The target is an alkaline proteinase inhibitor/outer membrane lipoprotein Omp19 domain-containing protein from an Alphaproteobacteria bacterium: MRFGTTALLVLLGGGATLAQAPLDLDAVDPAMVADFLGDWTILNADGSKSCKVTLSREPTIGGMVIDIDPDCGKAFPVMNGVASWRLLEDWEIVLADATKKSLIHFTTPDNAYVAEPEMDGITTIVKMGSGLEN

The starting binder is a 121-residue nanobody (VHH): QVQLVESGGGSVQAGGSLRLSCAASGYTSDILTMAWFRQAPGKGDERVAVIIIALGFTNYADSVKGRFTISQDNAKNTVYLQMNSLKPEDTALYYCASLPPGGITDADWNWGQGTQVTVSS

The two are predicted to dock like this:
Amino acid sequence: MRFGTTALLVLLGGGATLAQAPLDLDAVDPAMVADFLGDWTILNADGSKSCKVTLSREPTIGGMVIDIDPDCGKAFPVMNGVASWRLLEDWEIVLADATKKSLIHFTTPDNAYVAEPEMDGITTIVKMGSGLEN
Amino acid sequence: QVQLVESGGGSVQAGGSLRLSCAASGYTSDILTMAWFRQAPGKGDERVAVIIIALGFTNYADSVKGRFTISQDNAKNTVYLQMNSLKPEDTALYYCASLPPGGITDADWNWGQGTQVTVSS
């Protein structure tokens, strides 16, 4: 049926882009998930502004608990709207608002997180304790 | 608190090179960003180069791109500024600064005392 082929094209064109699904936390090595938990710093492009967040596994509306330093909104106003975080199947970090809408996506194109789109100058997020050796 | 000590300044002829060092001590685990600034006589401060320590990401002022390189030594709590193709207009007091996580304003930086660079024609 030539129309059956057209129906397959309609399925692909149904407005669904290949959005990444949430990571199934029960299906992966728990040590890999645990490496995401704890203190992170959100930064602008030149590192002249930053704010601290803590990522937890405890569930909440829209994902998991994020604790946000009270001054984050001074650095980056969009952070005032963040209510939860999620880990996606491609290990992307998403910060979401109180209605579960994704606000900031951090991808890992070259083993560093990159915000897409950039919101209020936010360009990256970095795990604390991962840089300067002592 | 973090203490910063610069070294490597001096006099050099135009076209020459110098390497500045900034050794960090104290609570160095509380360093997110290191930067080099310079102040020439009669001019305001210019942020010349920046490195985000955890990422190794660097950024440069347009006036020095392609000539200056900021880098870090993983083991020594030290950042460097390699300064090549020096020009008389690079003459300034060079000082390093560090910014902890959560730093937002100029007041949040820790400042070194500086090292003089003089470039003669």
């Amino acid at each position: 049926m030539r129309f059956g082929t057209t129906a397959l094209l309609v399925l692909l064109g149904g407005g669904a882009t290949l959005a990444q699904a949430p990571l199934d936390l029960d299906a992966v090595d728990p040590a890999m998930v645990a490496d995401f938990l704890g203190d992170w710093t959100i930064l602008n492009a030149d590192g002249s502004k930053s704010c601290k967040v803590t990522l937890s596994r405890e569930p909440t509306i829209g994902g998991m608990v994020i604790d946000i330093d009270p001054d984050c909104g001074k650095a980056f106003p969009v952070m005032n709207g963040v209510a939860s975080w999620r880990l996606l199947e491609d290990w992307e970090i998403v910060l979401a608002d109180a209605t579960k809408k994704s606000l900031i996506h951090f991808t890992t194109p070259d083993n560093a997180y990159v915000a897409e789109p950039e919101m209020d100058g936010i360009t990256t997020i970095v795990k604390m304790g991962s840089g300067l050796e002592n | 608190q973090v203490q910063l000590v610069e070294s490597g300044g001096g006099s050099v002829q135009a076209g020459g090179s110098l390497r500045l060092s900034c050794a960090a001590s104290g609570y160095t685990s509380d360093i997110l960003t290191m930067a080099w600034f310079r102040q020439a006589p009669g001019k305001g401060d210019e942020r010349v180069a920046v490195i985000i320590i955890a990422l190794g990401f660097t950024n440069y002022a347009d006036s020095v791109k392609g000539r200056f390189t900021i880098s870090q030594d993983n083991a020594k709590n030290t950042v460097y500024l390699q300064m090549n193709s020096l020009k008389p207009e690079d003459t300034a007091l060079y000082y390093c600064a560090s910014l902890p996580p959560g730093g937002i304003t100029d007041a949040d930086w820790n400042w070194g005392q500086g090292t003089q660079v003089t470039v003669s024609s």

The site includes the target's strands and loop from Thr41 to Lys52, a patch around Asp71 and Ala75, and the stretch from Thr123 to the terminal Asn134. Initially, the binder's CDR1 meets target Thr41, Leu43 and Gly47, CDR2 reaches from Asp46 to the C-terminal tail, and CDR3 lies along Ser48 and Ser50. Binder Arg47, in the framework, forms a salt bridge with target Asp46. Numbering is sequential along each chain and follows no antibody scheme.

All structures and outcomes are computed, with none measured by experiment. Each round is compared with the parent sequence, the best design up to that point.

Round 1 mutates binder Phe57 to Asn and Leu99 to Thr, and predicted affinity falls. Phe57 has no stable partner, whereas Leu99 in CDR3 rests against target Ser48. The shorter, more polar Thr may give up that packing, but the variant cannot be placed reliably, and either mutation could be responsible.

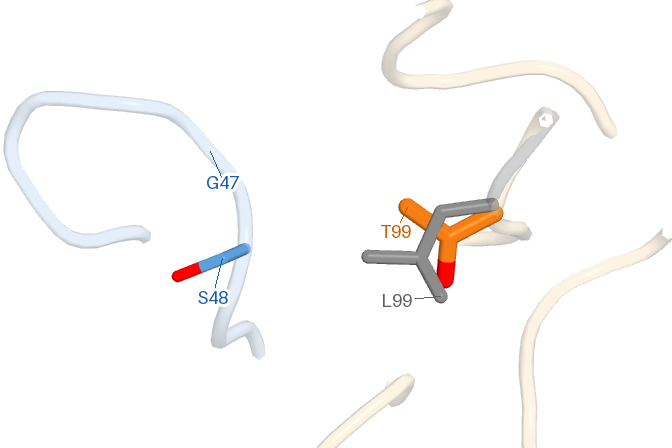
Binder Leu99 to Thr is shown near target Gly47 and Ser48, with the old side chain gray, the new one orange and target residues blue. Throughout, dashed lines are the polar contacts of just the one model drawn; some don't hold up in repeat predictions, and the text doesn't count them.

Round 2 changes Thr28 to Lys and Gly102 to Thr, for a large predicted loss. In the parent sequence, Thr28 only grazes target Leu132 and Asn134, while the Gly102 backbone hydrogen-bonds to target Ser50. A branched Thr might distort this part of CDR3, although the variant has no dependable model to confirm it.

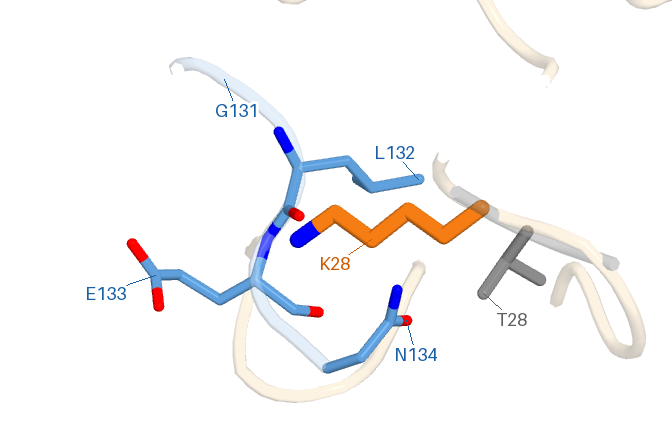
Thr28 to Lys is overlaid on the parent pose beside target Gly131 to Asn134.

In round 3, Thr33 to Ala with Ile104 to Ser is predicted to be very damaging. Thr33 lies against target Gly47 and hydrogen-bonds to its backbone, and Ile104 contacts target Ala75. Ala lacks a hydroxyl and Ser offers little nonpolar surface, so both interactions may suffer. The variant's position on the target is uncertain.

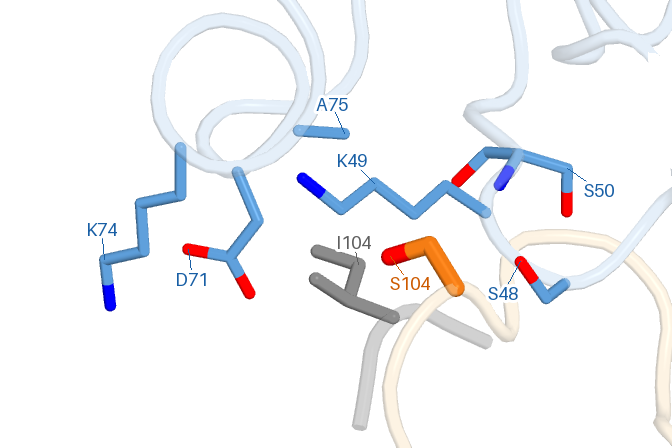
Ile104 to Ser is overlaid on the parent pose near target Ser50, Asp71, Lys74 and Ala75.

Round 4 introduces Tyr27 to Ile and Phe57 to Arg, and predicted affinity rises. Position 27 has no persistent contact before or after. Arg57 in CDR2 hydrogen-bonds to target Thr123, which the Phe side chain cannot do, although binder Leu32 loses contact with target Leu43. The new bond is a plausible source of the gain, but the two effects are not separated. Both mutations are carried forward.

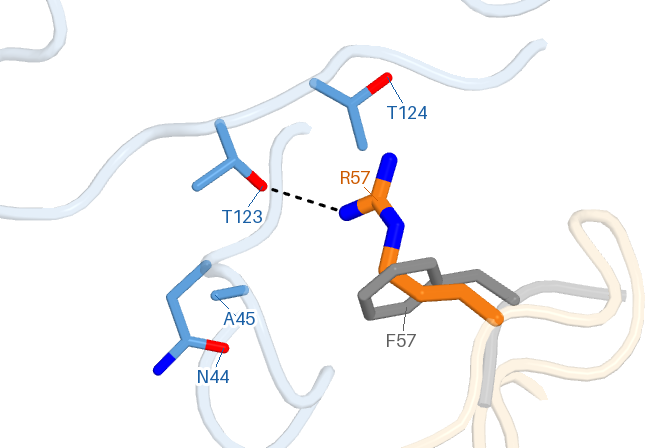
Phe57 to Arg is shown with target Asn44, Ala45, Thr123 and Thr124.

Ile52 to Leu and Ile104 to Ser, combined in round 5, give a much poorer predicted binder. Ile52 in CDR2 fits against target Leu43, Asp46 and Gly47, and Ile104 now touches target Asp71 as well as Ala75. No trustworthy arrangement emerges for the variant. Ser104 has accompanied a large loss twice, which casts suspicion on it, though the different branching of Leu52 may also matter.

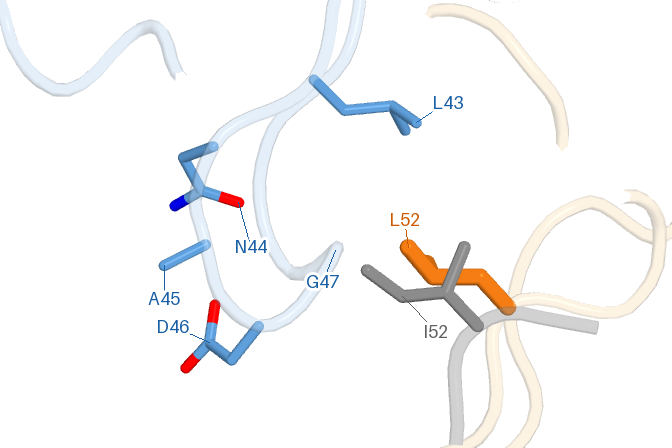
Ile52 to Leu is shown against target Leu43 to Gly47.

Round 6 pairs Leu32 to Val with Gly102 to Pro and is predicted to be advantageous. Val32 keeps the contact with target Thr41 and recovers Leu43. Pro102 trades the backbone hydrogen bond to target Ser50 for packing against Asp71, and its ring may stiffen CDR3 in a suitable shape. Elsewhere, binder Ala54 meets target Val126, and binder Asn74 gains contact with target Gly131 and a backbone bond to Glu133. Either mutation could account for the result, and both enter the parent sequence.

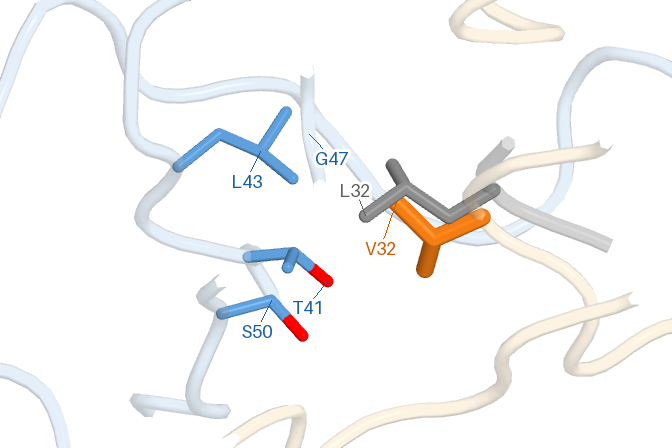
Leu32 to Val is shown with target Thr41, Leu43, Gly47 and Ser50.

Round 7 mutates Pro101 to Ile alone, and predicted affinity falls sharply. Pro101 in CDR3 touches target Cys51, while Ile also reaches Thr41, Lys52 and Met128. Binder Leu99 gains packing with target Lys49 and binder Pro100 a backbone bond to target Ser50, but binder Asn59 leaves target Asp46. These contacts do not explain so large a loss, which may instead reflect the removal of proline's backbone constraint.

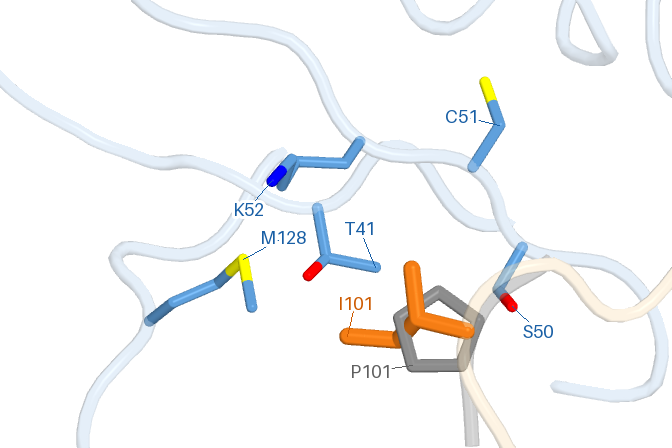
Pro101 to Ile is shown among target Thr41, Cys51, Lys52 and Met128.

In round 8, Arg57 to Trp and Thr105 to Asp produce a predicted gain. By now Arg57 only brushes target Ala45, Thr123 and Thr124, whereas the broad indole of Trp covers a largely nonpolar patch formed by Ala112, Val114 and Thr124. Binder Leu55 gains target Thr124 and binder Pro101 gains target Thr41, while binder Asn74 loses its contacts from round 6. Position 105 has no lasting partner in either form, so Trp57 is the likelier, though unproven, contributor. Both mutations are kept.

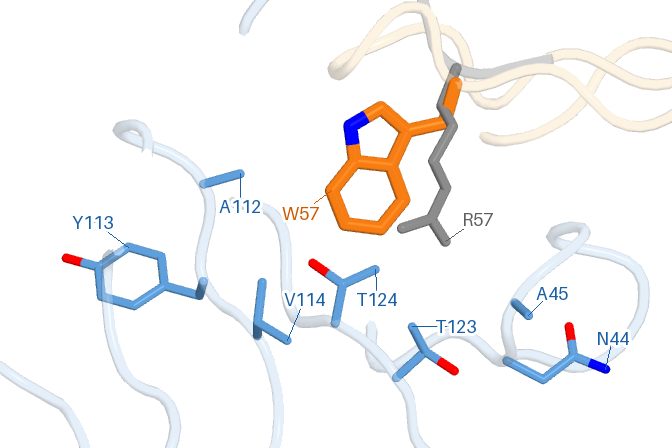
Arg57 to Trp is shown near target Ala45, Ala112, Val114, Thr123 and Thr124.

Thr28 to Leu, in round 9, is predicted to be tolerated, with essentially no change. Thr28 scarcely reaches target Leu132, while Leu lies along Leu132, Glu133 and Asn134. Binder Trp57 meanwhile loses target Val114. The changes may cancel, or contact with a presumably mobile chain end may be worth little. The parent sequence keeps Thr28.

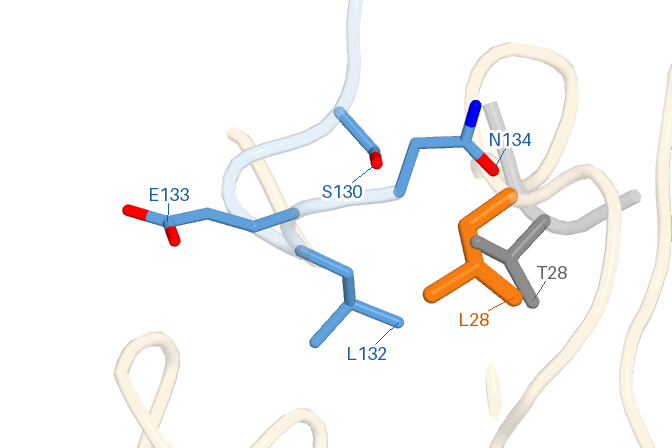
Thr28 to Leu is shown beside target Ser130, Leu132, Glu133 and Asn134.

Round 10 changes Leu55 to Val, which is predicted to be very harmful. Leu55 in CDR2 sits on target Thr124 and Val126, along one face of a strand. The variant cannot be positioned with confidence. Val is also hydrophobic but is shorter and branches nearer the backbone, suggesting that this contact depends on reach and shape.

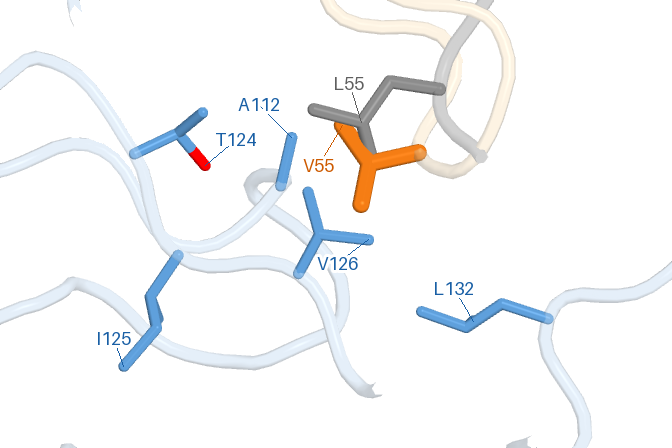
Leu55 to Val is shown with target Ala112, Thr124, Val126 and Leu132.

With Pro101 to Met in round 11, predicted affinity falls. Met retains the proline's current contacts with target Thr41, Cys51, Lys52 and Met128, and adds Ser50. However, binder Val32, Ala54 and Trp57 lose target Thr41, Val126 and Val114, respectively. A longer, more flexible residue here may shift how the whole nanobody sits.

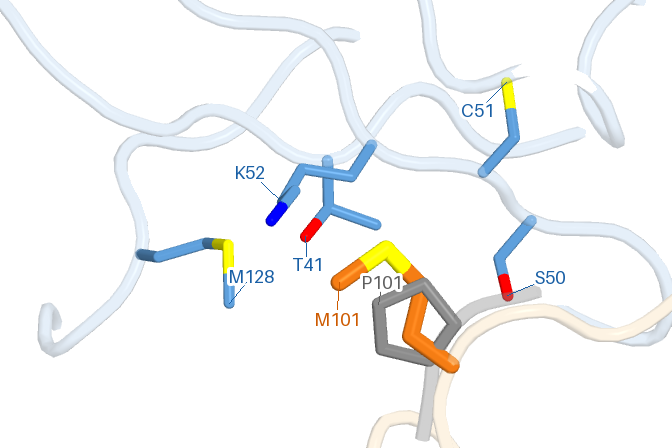
Pro101 to Met is shown among target Thr41, Ser50, Cys51, Lys52 and Met128.

Round 12 repeats Pro101 to Ile, now with Trp57 and Asp105 present, and the result is a large predicted loss. Ile touches the same target residues as Pro, and binder Ala54 loses target Val126. Since each replacement at 101 preserves the local contacts yet fares worse, proline probably contributes through loop shape.

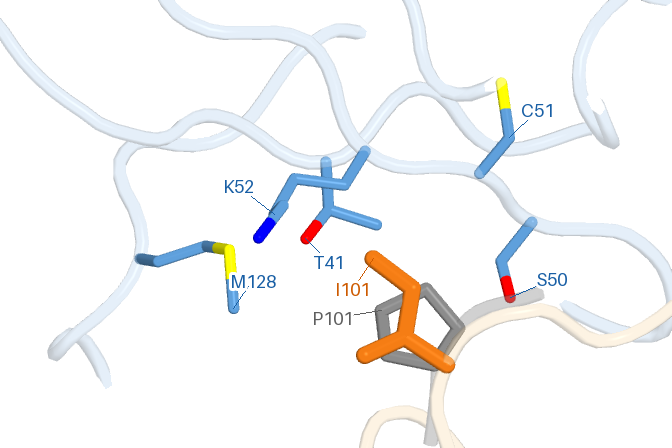
Pro101 to Ile is shown with target Thr41, Ser50 to Lys52, and Met128.

Round 13 combines Ser29 to Ala with Leu99 to Phe and yields a far poorer predicted binder. Ser29 makes only glancing contact with target Leu132, while Leu99 abuts target Ser48, where an aromatic ring may be too bulky. The new contacts are unresolved. Together with round 1, this hints that Leu suits position 99, although neither round isolates it.

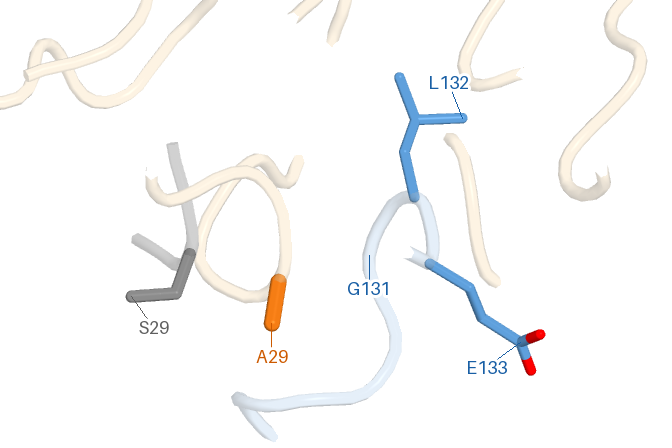
Ser29 to Ala is shown beside target Gly131, Leu132 and Glu133.

In round 14, Val32 to Trp and Trp109 to Leu are predicted to be severely damaging. Val32 nestles against target Thr41 and Leu43, and Trp109 against target Ser48. The first mutation may crowd the strand and the second may leave a gap, but without a reliable model of the complex neither can be singled out.

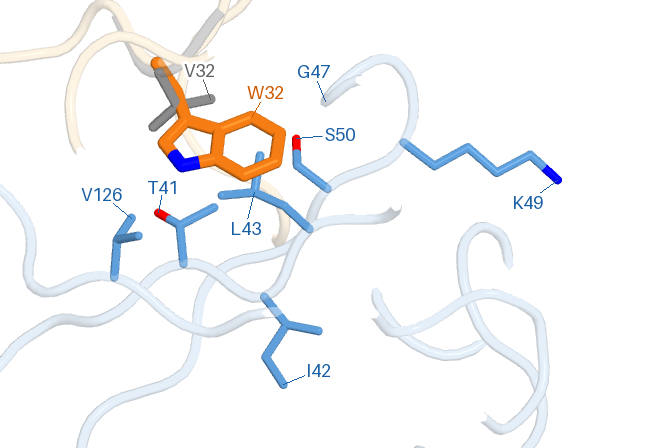
Val32 to Trp is overlaid on the parent pose near target Thr41, Leu43, Ser50 and Val126.

Round 15 mutates Pro100 to Glu, which is predicted to be helpful. Pro100 lightly touches target Ser50, and Glu has no consistent partner, so direct contact does not explain the gain. Elsewhere, binder Ile27 now meets target Leu132 and Glu133, binder Asp30 hydrogen-bonds to the backbone of target Gly129, and binder Pro101 loses target Met128. Freeing the backbone at 100 may let CDR1 settle against the target's tail. The mutation is retained.

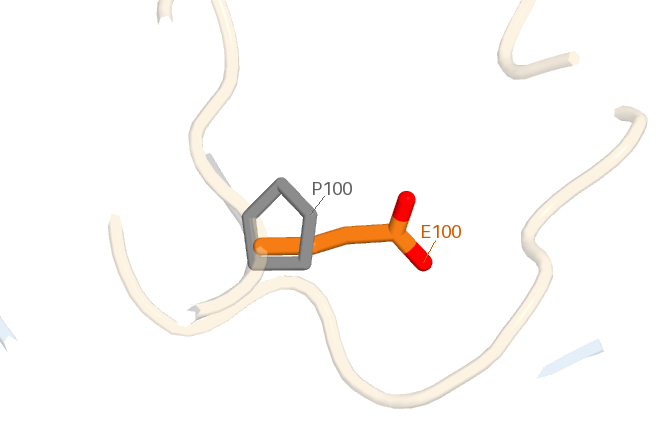
Pro100 to Glu is shown with no target residue close enough to be drawn.

The best design overall is a far better predicted binder than the start, and its interface is modelled with confidence. It carries Tyr27 to Ile, Leu32 to Val, Phe57 to Trp, Pro100 to Glu, Gly102 to Pro and Thr105 to Asp.

Its sequence is: QVQLVESGGGSVQAGGSLRLSCAASGITSDIVTMAWFRQAPGKGDERVAVIIIALGWTNYADSVKGRFTISQDNAKNTVYLQMNSLKPEDTALYYCASLEPPGIDDADWNWGQGTQVTVSS

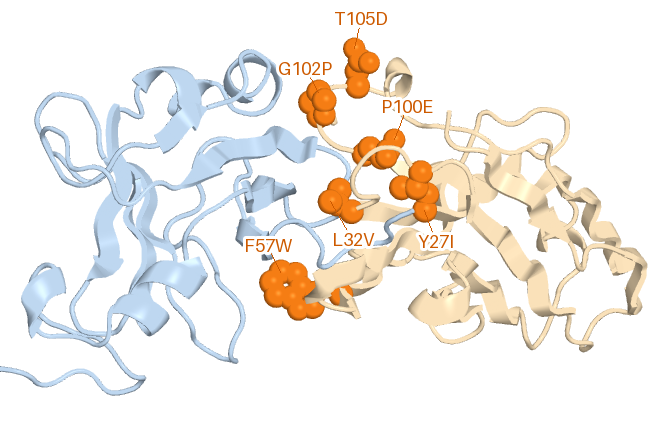
The final complex is shown with the target pale blue, the binder pale orange and side chains that differ from the start as orange spheres.

For this target, the predictions favor well-fitted nonpolar side chains on the strands: Val32 against target Thr41 and Leu43, Leu55 against Thr124 and Val126, and a large aromatic at binder position 57 against Val114 and Thr124. At the target's Asp46 and Gly47, the best design keeps the positive charge of binder Arg47, the hydroxyl of Thr33 and the packing of Ile52. CDR1 and binder Ile53 hold the target's tail around Leu132. In CDR3, the predictions favor Pro at 101 and Glu over Pro at 100, alongside Pro102, the backbone bonds from Gly103 to target Ser50, and hydrophobic Leu99, Ile104 and Trp109.

The clearest changes to avoid are shortening Leu55 and replacing Pro101, even when the replacement adds contacts. Paired mutations argue more tentatively against a small polar residue at 104, Thr or Phe at 99, Thr at 102, and a bulky residue at 32 combined with a smaller one at 109.